# Shaping a Minibinder Against SKP1-like Protein 11

The binder covers a mostly helical surface on the C-terminal part of SKP1-like protein 11, from flowering plants (Mesangiospermae). Hydrophobic patches there lie among charged residues, with an acidic stretch toward the end of the chain.

Target sequence: MSSKMIVLMSSDGQSFEVEEAVAIQSQTIAHMVEDDCVADGIPLANVESKILVKVIEYCKKHHVDEANPISEEDLNNWDEKFMDLEQSTIFELILAANYLNIKSLLDLTCQTVADMIKGKTPEEIRSTFNIENDFTPEEEEAVRKENQWAFE

Starting 89-residue minibinder: SARAMKRMIRAYLKKLNILDDKEARENVINIFGVLVKKVFPDIDDDDESLDNLSPEELERRNQFLRLIYEIAMRIYKKILKKIYKLRNQ

Modelled complex:
């Protein structure tokens, strides 16, 4: 049976030809395929080509092919190397995975962020993610009041 | 206790639920939930595993929940920037 190809169009105007079986790991894309709405390509309004390339790379690696199976250990090692990325790229991948409903990629990217948090103090985490404390004293008090019973 | 942990999570969800942009809000709430489960995997266990949390552990968890909320808000701002660009094309 021949592989069917579909075209994904990034927000910045680049086109990517992808096997349908690879692309439908995205529930969003799978829904469009089911509705037969893919003849002219699928525009992905929120995903730039820089990020879409990585999404496609992930989906290709994670597509199980009976002719060329990959071990769980090899796939986990690949995922670890795949996530050796700048923090900003990891956040863009979170957004893309959520937009495209690719649960395994969302889990992987969120786990990577969670691993960066584990074992660190709040101050270390703020430094790592370049987070300013944006809460006003009023907002801090409101959060404290909502949780006050938890500390009795 | 498990009830205290769930109440803290709901408090941060309440702050996310008042965000103005519906699309960005829904995305960020989902991402917040996934991050919380990844940082605190025991939240999906039965409530008895959470009943033995000391007040110090509950405060530590609140500090991390606040940081996860701040990360979610950073993501919200990124989504708003993308939406603004699309609307002005």
């Amino acid at each position: 049976m021949s592989s069917k190809m579909i075209v994904l169009m990034s927000s910045d105007g680049q086109s990517f030809e992808v096997e349908e079986a690879v692309a439908i790991q995205s529930q969003t894309i799978a829904h469009m395929v089911e509705d037969d709405c893919v003849a002219d390509g699928i525009p992905l309004a929120n995903v730039e080509s820089k990020i879409l390339v990585k999404v496609i790379e992930y989906c290709k690696k994670h597509h199980v092919d009976e002719a060329n199976p990959i071990s769980e250990e090899d796939l986990n090692n690949w995922d670890e190397k795949f996530m050796d990325l700048e923090q900003s790229t990891i956040f863009e991948l979170i957004l893309a995975a959520n937009y495209l409903n690719i649960k395994s990629l969302l889990d992987l990217t969120c786990q990577t962020v969670a691993d960066m948090i584990k074992g660190k103090t709040p101050e270390e985490i703020r430094s790592t993610f370049n987070i300013e404390n944006d809460f006003t004293p009023e907002e801090e008090e409101a959060v404290r009041k909502e949780n006050q019973w938890a500390f009795e | 206790s498990a009830r205290a942990m769930k109440r803290m999570i709901r408090a941060y969800l309440k702050k996310l639920n008042i965000l103005d942009d519906k699309e960005a809000r829904e995305n960020v709430i989902n991402i917040f939930g996934v991050l919380v489960k990844k940082v605190f995997p025991d939240i999906d266990d039965d409530d008895e595993s959470l009943d033995n949390l000391s007040p110090e552990e509950l405060e530590r968890r609140n500090q991390f929940l606040r940081l996860i909320y701040e990360i979610a808000m950073r993501i919200y701002k990124k989504i708003l920037k993308k939406i603004y660009k699309l609307r002005n094309q």

All structures and binding effects here, however plausible, are computed rather than measured. Each design is built on and compared with the reference, the best design so far, initially the starting sequence. Substitutions are always in the binder.

## 1. Position 3

Problem: Arg3, in helix 1, has no lasting contact with the target. Does changing arginine 3 to valine weaken the interaction?

Solution: No, the predicted interaction is essentially unaffected. Valine finds no partner either, and the reference stays.

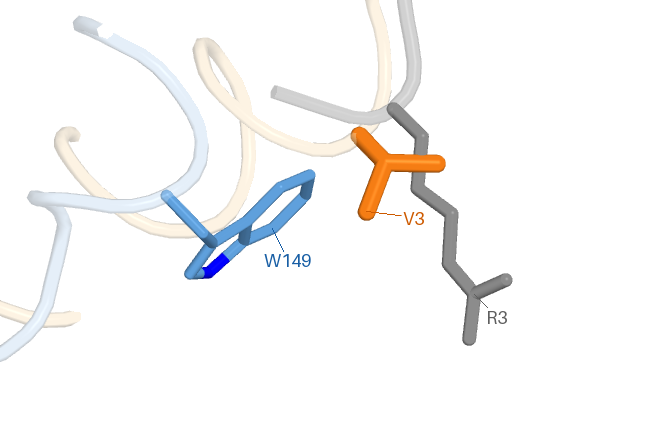
Arginine 3 to valine near target Trp149, with the old side chain gray, the new one orange and the target's residues blue. Dashes in these pictures mark polar contacts in a single prediction; the text follows the consensus of the predictions, so the two can differ.

## 2. Position 31

Problem: Ile31, in helix 2, rests against target Ile94 and Asn98. How does isoleucine 31 to tyrosine rate as a modification?

Solution: Very harmful, most likely, and it is dropped. The binder can no longer be placed on the target with confidence, so no new contacts can be described. Tyrosine's ring and hydroxyl probably need more room than this site offers.

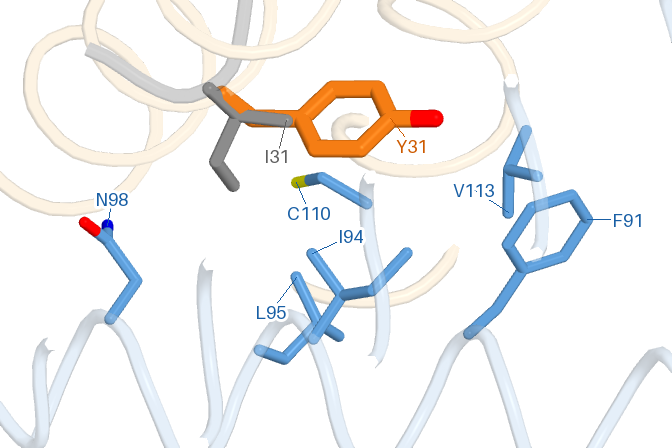
Isoleucine 31 to tyrosine among target Phe91, Ile94, Leu95 and Asn98.

## 3. Position 63

Problem: Gln63, in helix 4, grazes target Pro122. Would glutamine 63 to phenylalanine hurt how the binder sticks?

Solution: No, no real effect is predicted, and the reference stays. The ring settles onto Pro122 while binder Leu67 loses touch with it, so one contact may simply replace another.

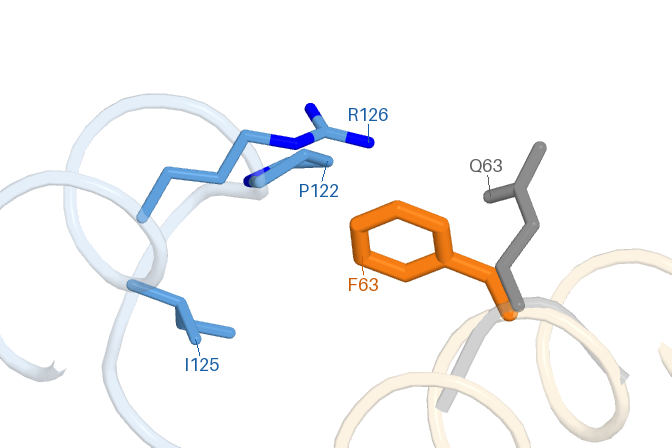
Glutamine 63 to phenylalanine near target Pro122, Ile125 and Arg126, with the old binder laid onto the new pose.

## 4. Position 64

Problem: Phe64, in helix 4, lies against target Ile117 and Ile125. Does phenylalanine 64 to isoleucine give better affinity than the reference has?

Solution: Yes, far better predicted affinity, and this design becomes the reference. Isoleucine keeps only the Ile125 contact, but binder Leu67 now reaches target Ile131. Binder Lys38 and Arg74 gain backbone-mediated hydrogen bonds with target Lys118 and Asn130, respectively, while binder Glu70 loses its salt bridge to target Arg126. The smaller hydrophobic side chain plausibly lets the surrounding interface seat better.

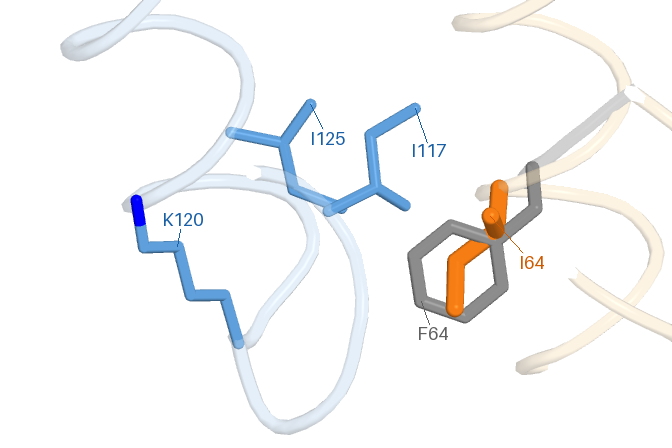
Phenylalanine 64 to isoleucine beside target Ile117, Lys120 and Ile125.

## 5. Position 67

Problem: Leu67, in helix 4, nestles among target Pro122, Ile125, Arg126 and Ile131. Does leucine 67 to phenylalanine weaken the interaction?

Solution: Yes, it weakens the modelled interaction, so leucine stays. The ring misses Ile131, and binder Ile75 loses contact with target Phe91. A flat, rigid ring seems to fit this hollow less well than branched leucine.

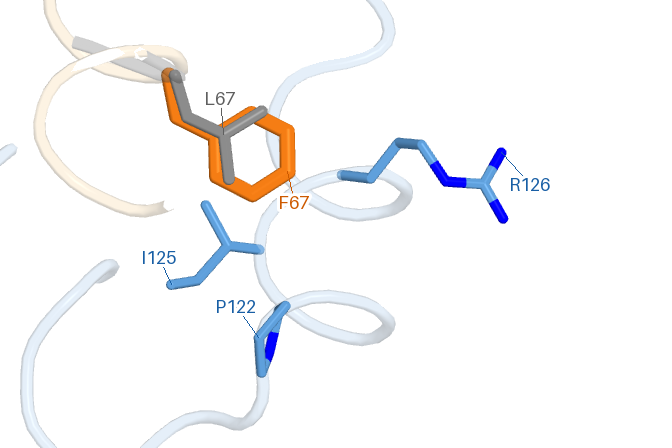
Leucine 67 to phenylalanine near target Pro122, Ile125 and Arg126, with the old binder laid onto the new pose.

## 6. Position 70

Problem: Glu70, in helix 4, touches Ile131 in a target loop. How does glutamate 70 to lysine rate?

Solution: Beneficial, by prediction, and this design is the new reference. Lysine keeps Ile131, reaches target Phe135 and forms a salt bridge with target Asp134. Binder Lys38 also gains a hydrogen bond to target Gln111. Since the target loop carries both Glu132 and Asp134, removing a negative charge beside it probably relieves repulsion.

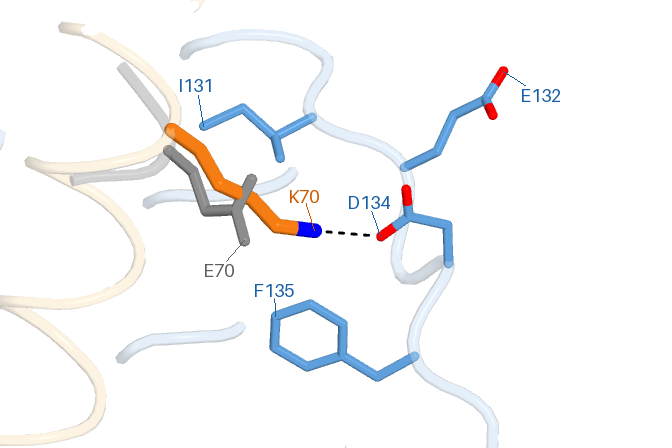
Glutamate 70 to lysine beside target Ile131, Glu132, Asp134 and Phe135.

## 7. Positions 15 and 59

Problem: Lys15, in helix 1, brushes target Glu146, and Glu59, in helix 4, contacts target Phe151. Would lysine 15 to arginine with glutamate 59 to arginine hurt binding?

Solution: No, little effect is expected, and neither is kept. Arg15 meets target Val143, while Arg59 has no steady partner. Binder Arg66 gains a salt bridge to target Glu140, but contacts with target Ala150 and Phe151 are lost, so gains and losses may cancel.

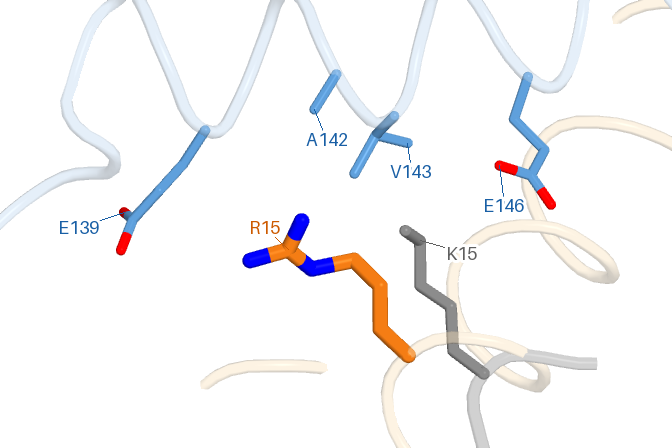
Lysine 15 to arginine near target Glu139, Ala142, Val143 and Glu146.

## 8. Position 38

Problem: Lys38, in helix 2, touches target Cys110, forms a salt bridge with Asp107, and hydrogen-bonds to Gln111 and, through backbone, Lys118. Does lysine 38 to leucine give better affinity than the reference has?

Solution: No, computed affinity is about equal, and lysine stays. Leucine lies against target Cys110, Gln111 and Ala114, and this nonpolar contact may offset the lost polar bonds.

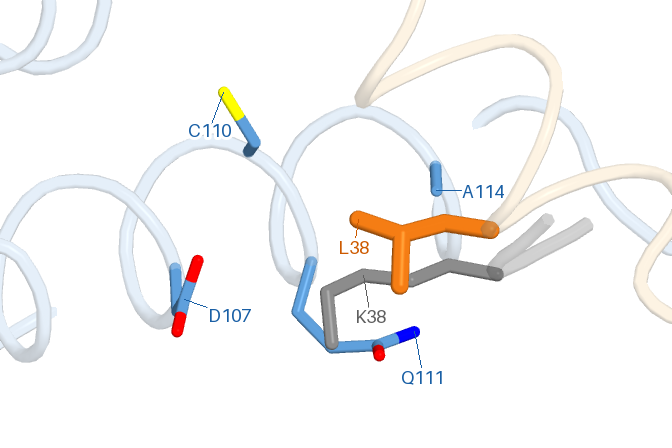
Lysine 38 to leucine among target Asp107, Cys110, Gln111 and Ala114.

## 9. Position 15

Problem: Lys15 makes only glancing contact with target Glu146. Does lysine 15 to glycine weaken the interaction?

Solution: No, the predicted interaction hardly changes, and the reference stands. Glycine has no steady partner, but binder Lys14 takes over Glu146 amid other contact shifts. The side chain at 15 appears dispensable.

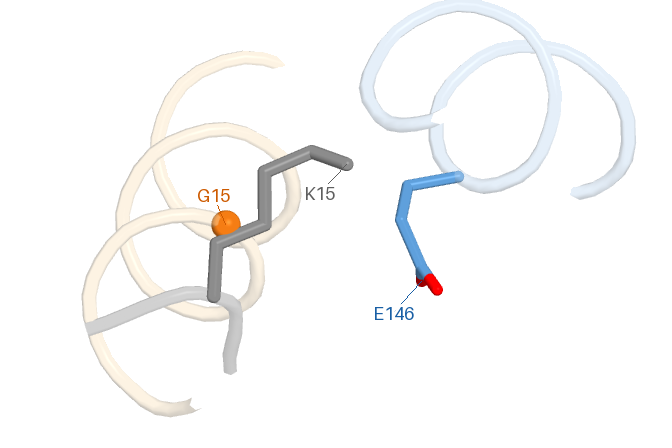
Lysine 15 to glycine near target Glu146.

## 10. Positions 4 and 70

Problem: Ala4, in helix 1, touches target Ala150, and Lys70 engages target Ile131, Asp134 and Phe135. How does alanine 4 to leucine with lysine 70 to methionine rate?

Solution: Neutral, most likely, and neither is kept. Leu4 still touches Ala150. Met70 gives up the salt bridge but stretches along target Ile131, Asn133, Asp134 and Phe135. Positive charge may be optional here, though the paired substitution clouds that inference.

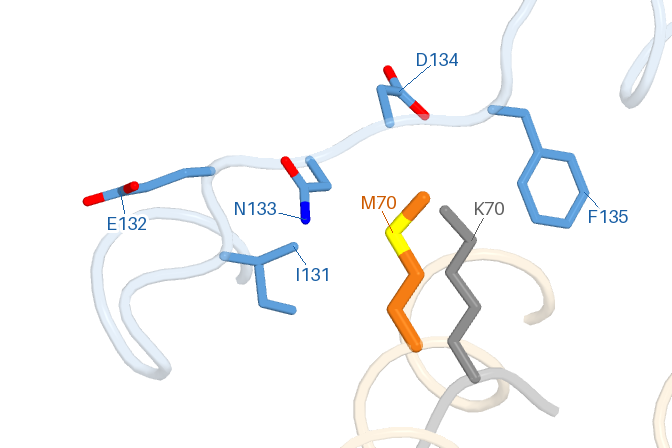
Lysine 70 to methionine along the target loop from Ile131 to Phe135.

## 11. Position 12

Problem: Tyr12, in helix 1, just reaches target Val143. Would tyrosine 12 to leucine hurt how the binder sticks?

Solution: No, it is predicted to make no real difference, so tyrosine stays. Leucine meets target Phe135 and binder Met8 picks up Val143, perhaps balancing the loss of binder Lys70's salt bridge.

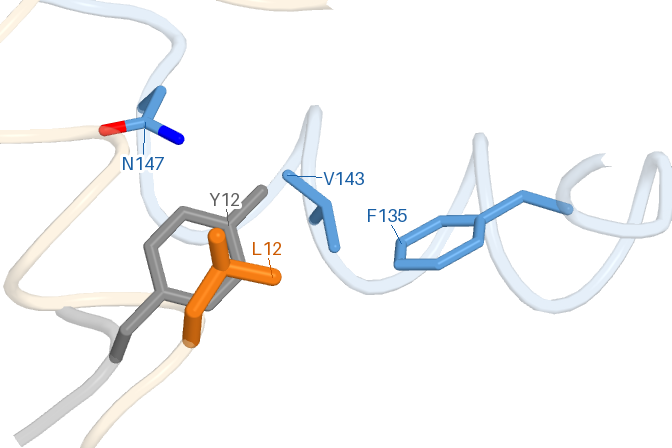
Tyrosine 12 to leucine near target Phe135, Val143 and Asn147.

## 12. Positions 70 and 74

Problem: Lys70 pairs with target Asp134, while Arg74, a turn along helix 4, hydrogen-bonds to the backbone of target Phe129 and Asn130. Does lysine 70 to tyrosine with arginine 74 to lysine improve affinity over the reference?

Solution: No, predicted affinity is about equal, and neither is kept. Tyr70 lies along the target loop and bonds to the backbone of Phe135, while Lys74 retains only the Phe129 bond. The new hydrogen bond may help compensate for the lost polar contacts.

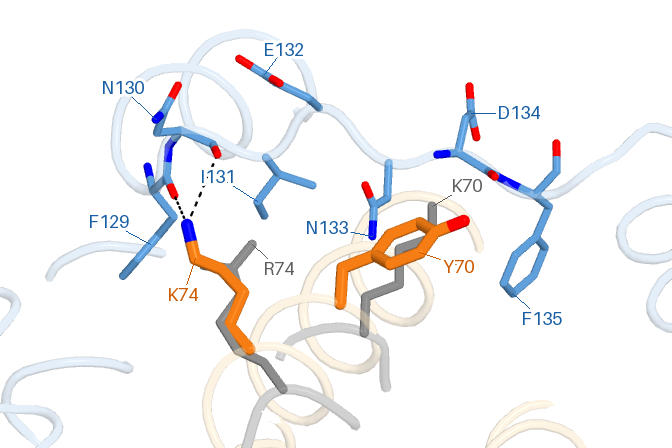
Lysine 70 to tyrosine and arginine 74 to lysine beside target residues Phe129 through Phe135.

## 13. Position 86

Problem: Leu86, near the end of helix 4, touches target Ala45. Does leucine 86 to phenylalanine weaken the interaction?

Solution: No, the modelled interaction is essentially unchanged, and leucine stays. The ring meets the same alanine, suggesting that extra bulk has little to grip at this edge.

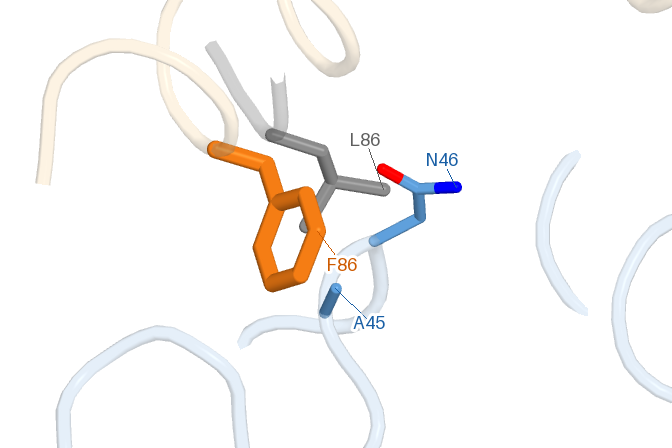
Leucine 86 to phenylalanine near target Ala45 and Asn46.

## 14. Position 67

Problem: Leu67 sits among target Pro122, Ile125, Arg126 and Ile131. How does leucine 67 to tryptophan rate?

Solution: Harmful, according to the prediction, so it is dropped. Tryptophan hydrogen-bonds to the backbone of Pro122 and touches the other partners, so the contacts alone do not explain the loss. Taken with phenylalanine, it suggests that aromatic bulk fits poorly here.

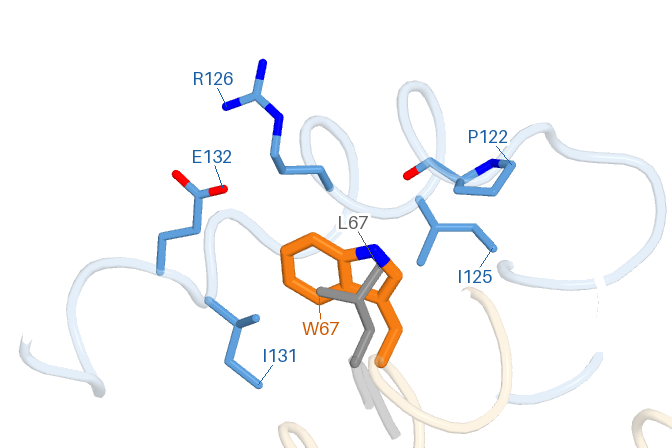
Leucine 67 to tryptophan among target Pro122, Ile125, Arg126 and Ile131.

## 15. Position 7

Problem: Arg7, in helix 1, leans on target Trp149. Would arginine 7 to lysine hurt binding?

Solution: No, no real effect is expected, and arginine stays. Lysine touches the same tryptophan, so either long, positive side chain seems to serve.

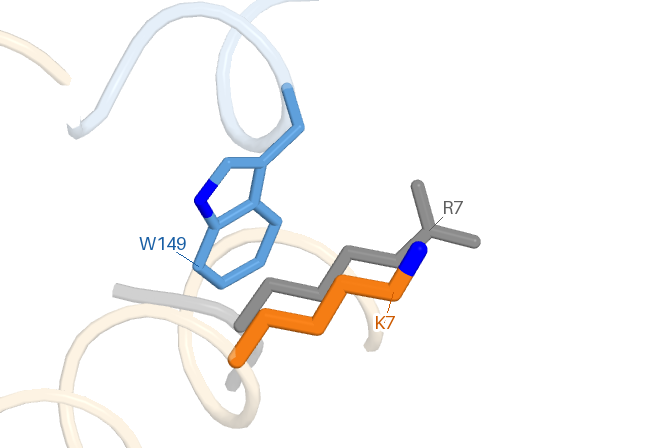
Arginine 7 to lysine beside target Trp149.

## 16. Positions 18 and 75

Problem: Ile18, in helix 1, has no steady target partner, and Ile75, in helix 4, touches target Phe91. Does isoleucine 18 to arginine with isoleucine 75 to leucine give better affinity than the reference has?

Solution: Yes, better predicted affinity, and both enter the reference. Arg18 still has no partner, while Leu75 spans target Phe91 and Leu95. Binder Arg7, Asn27 and Arg66 gain polar bonds to target Trp149, Asn98 and Glu140, respectively, and binder Lys38 loses its hydrogen bond to target Gln111. Leucine's shape may suit the hydrophobic patch, but neither substitution is tested alone, so neither can take the credit.

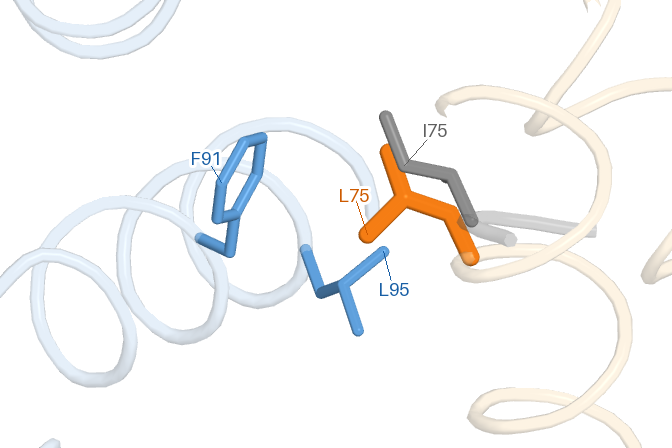
Isoleucine 75 to leucine against target Phe91 and Leu95.

## 17. Position 63

Problem: Gln63 now rests on target Pro122. Does glutamine 63 to histidine weaken the interaction?

Solution: No, the computed interaction is essentially unaffected, and glutamine stays. Histidine keeps Pro122 and hydrogen-bonds to target Asp134. That gain may be offset as binder Arg7 loses its hydrogen bond to target Trp149 and binder Leu58 leaves target Phe151.

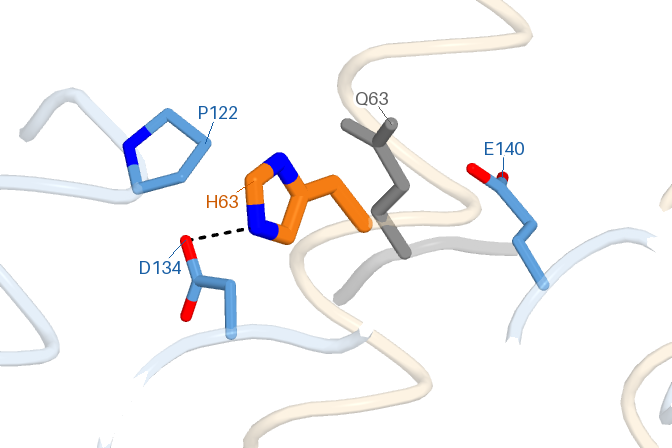
Glutamine 63 to histidine near target Pro122, Asp134 and Glu140.

## What this target wants

The best design carries isoleucine 18 to arginine, phenylalanine 64 to isoleucine, glutamate 70 to lysine and isoleucine 75 to leucine. It is predicted to bind far better than the start, with a confidently modelled interface.

Final sequence: SARAMKRMIRAYLKKLNRLDDKEARENVINIFGVLVKKVFPDIDDDDESLDNLSPEELERRNQILRLIYKIAMRLYKKILKKIYKLRNQ

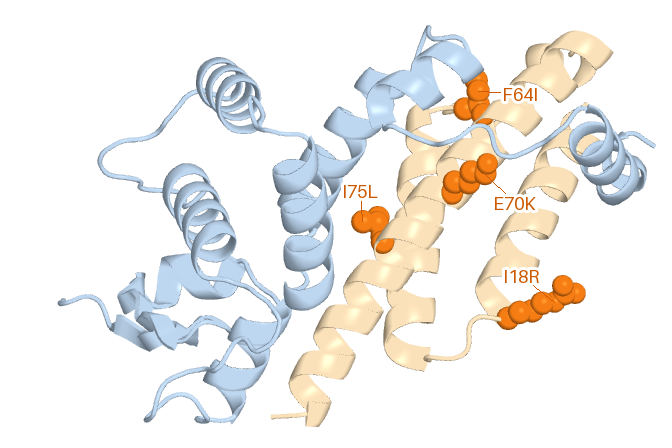
The final complex, with the target pale blue, the binder pale orange and side chains that differ from the start as orange spheres.

The predictions favor a core of medium-sized aliphatic side chains. In binder helix 2, Ile31 meets target Ile94, while Val34, Leu35 and Val39 cover the target helix from Cys110 to Ile117. In helix 4, Ile64 and Leu67 converge on target Ile125, and Ile71, Leu75 and Ile79 cover the patch around target Phe91 and Leu95.

Around this core, the favored model places binder Asn27 and Asn30 at target Asn98, and binder Arg74 against the target's backbone. Positive binder residues meet target acids: Arg66 with Glu140, Lys70 with Asp134, and Lys78 and Lys82 with Glu92. At position 70, methionine and tyrosine also appear acceptable in the pairs tested. Binder positions 3, 7, 12, 15, 38, 63 and 86 tolerate the substitutions tried without clear gain.

The predictions argue against glutamate at position 70, beside the acidic loop, and above all against aromatic side chains at 31, 64 and 67, where fit appears to matter more than size.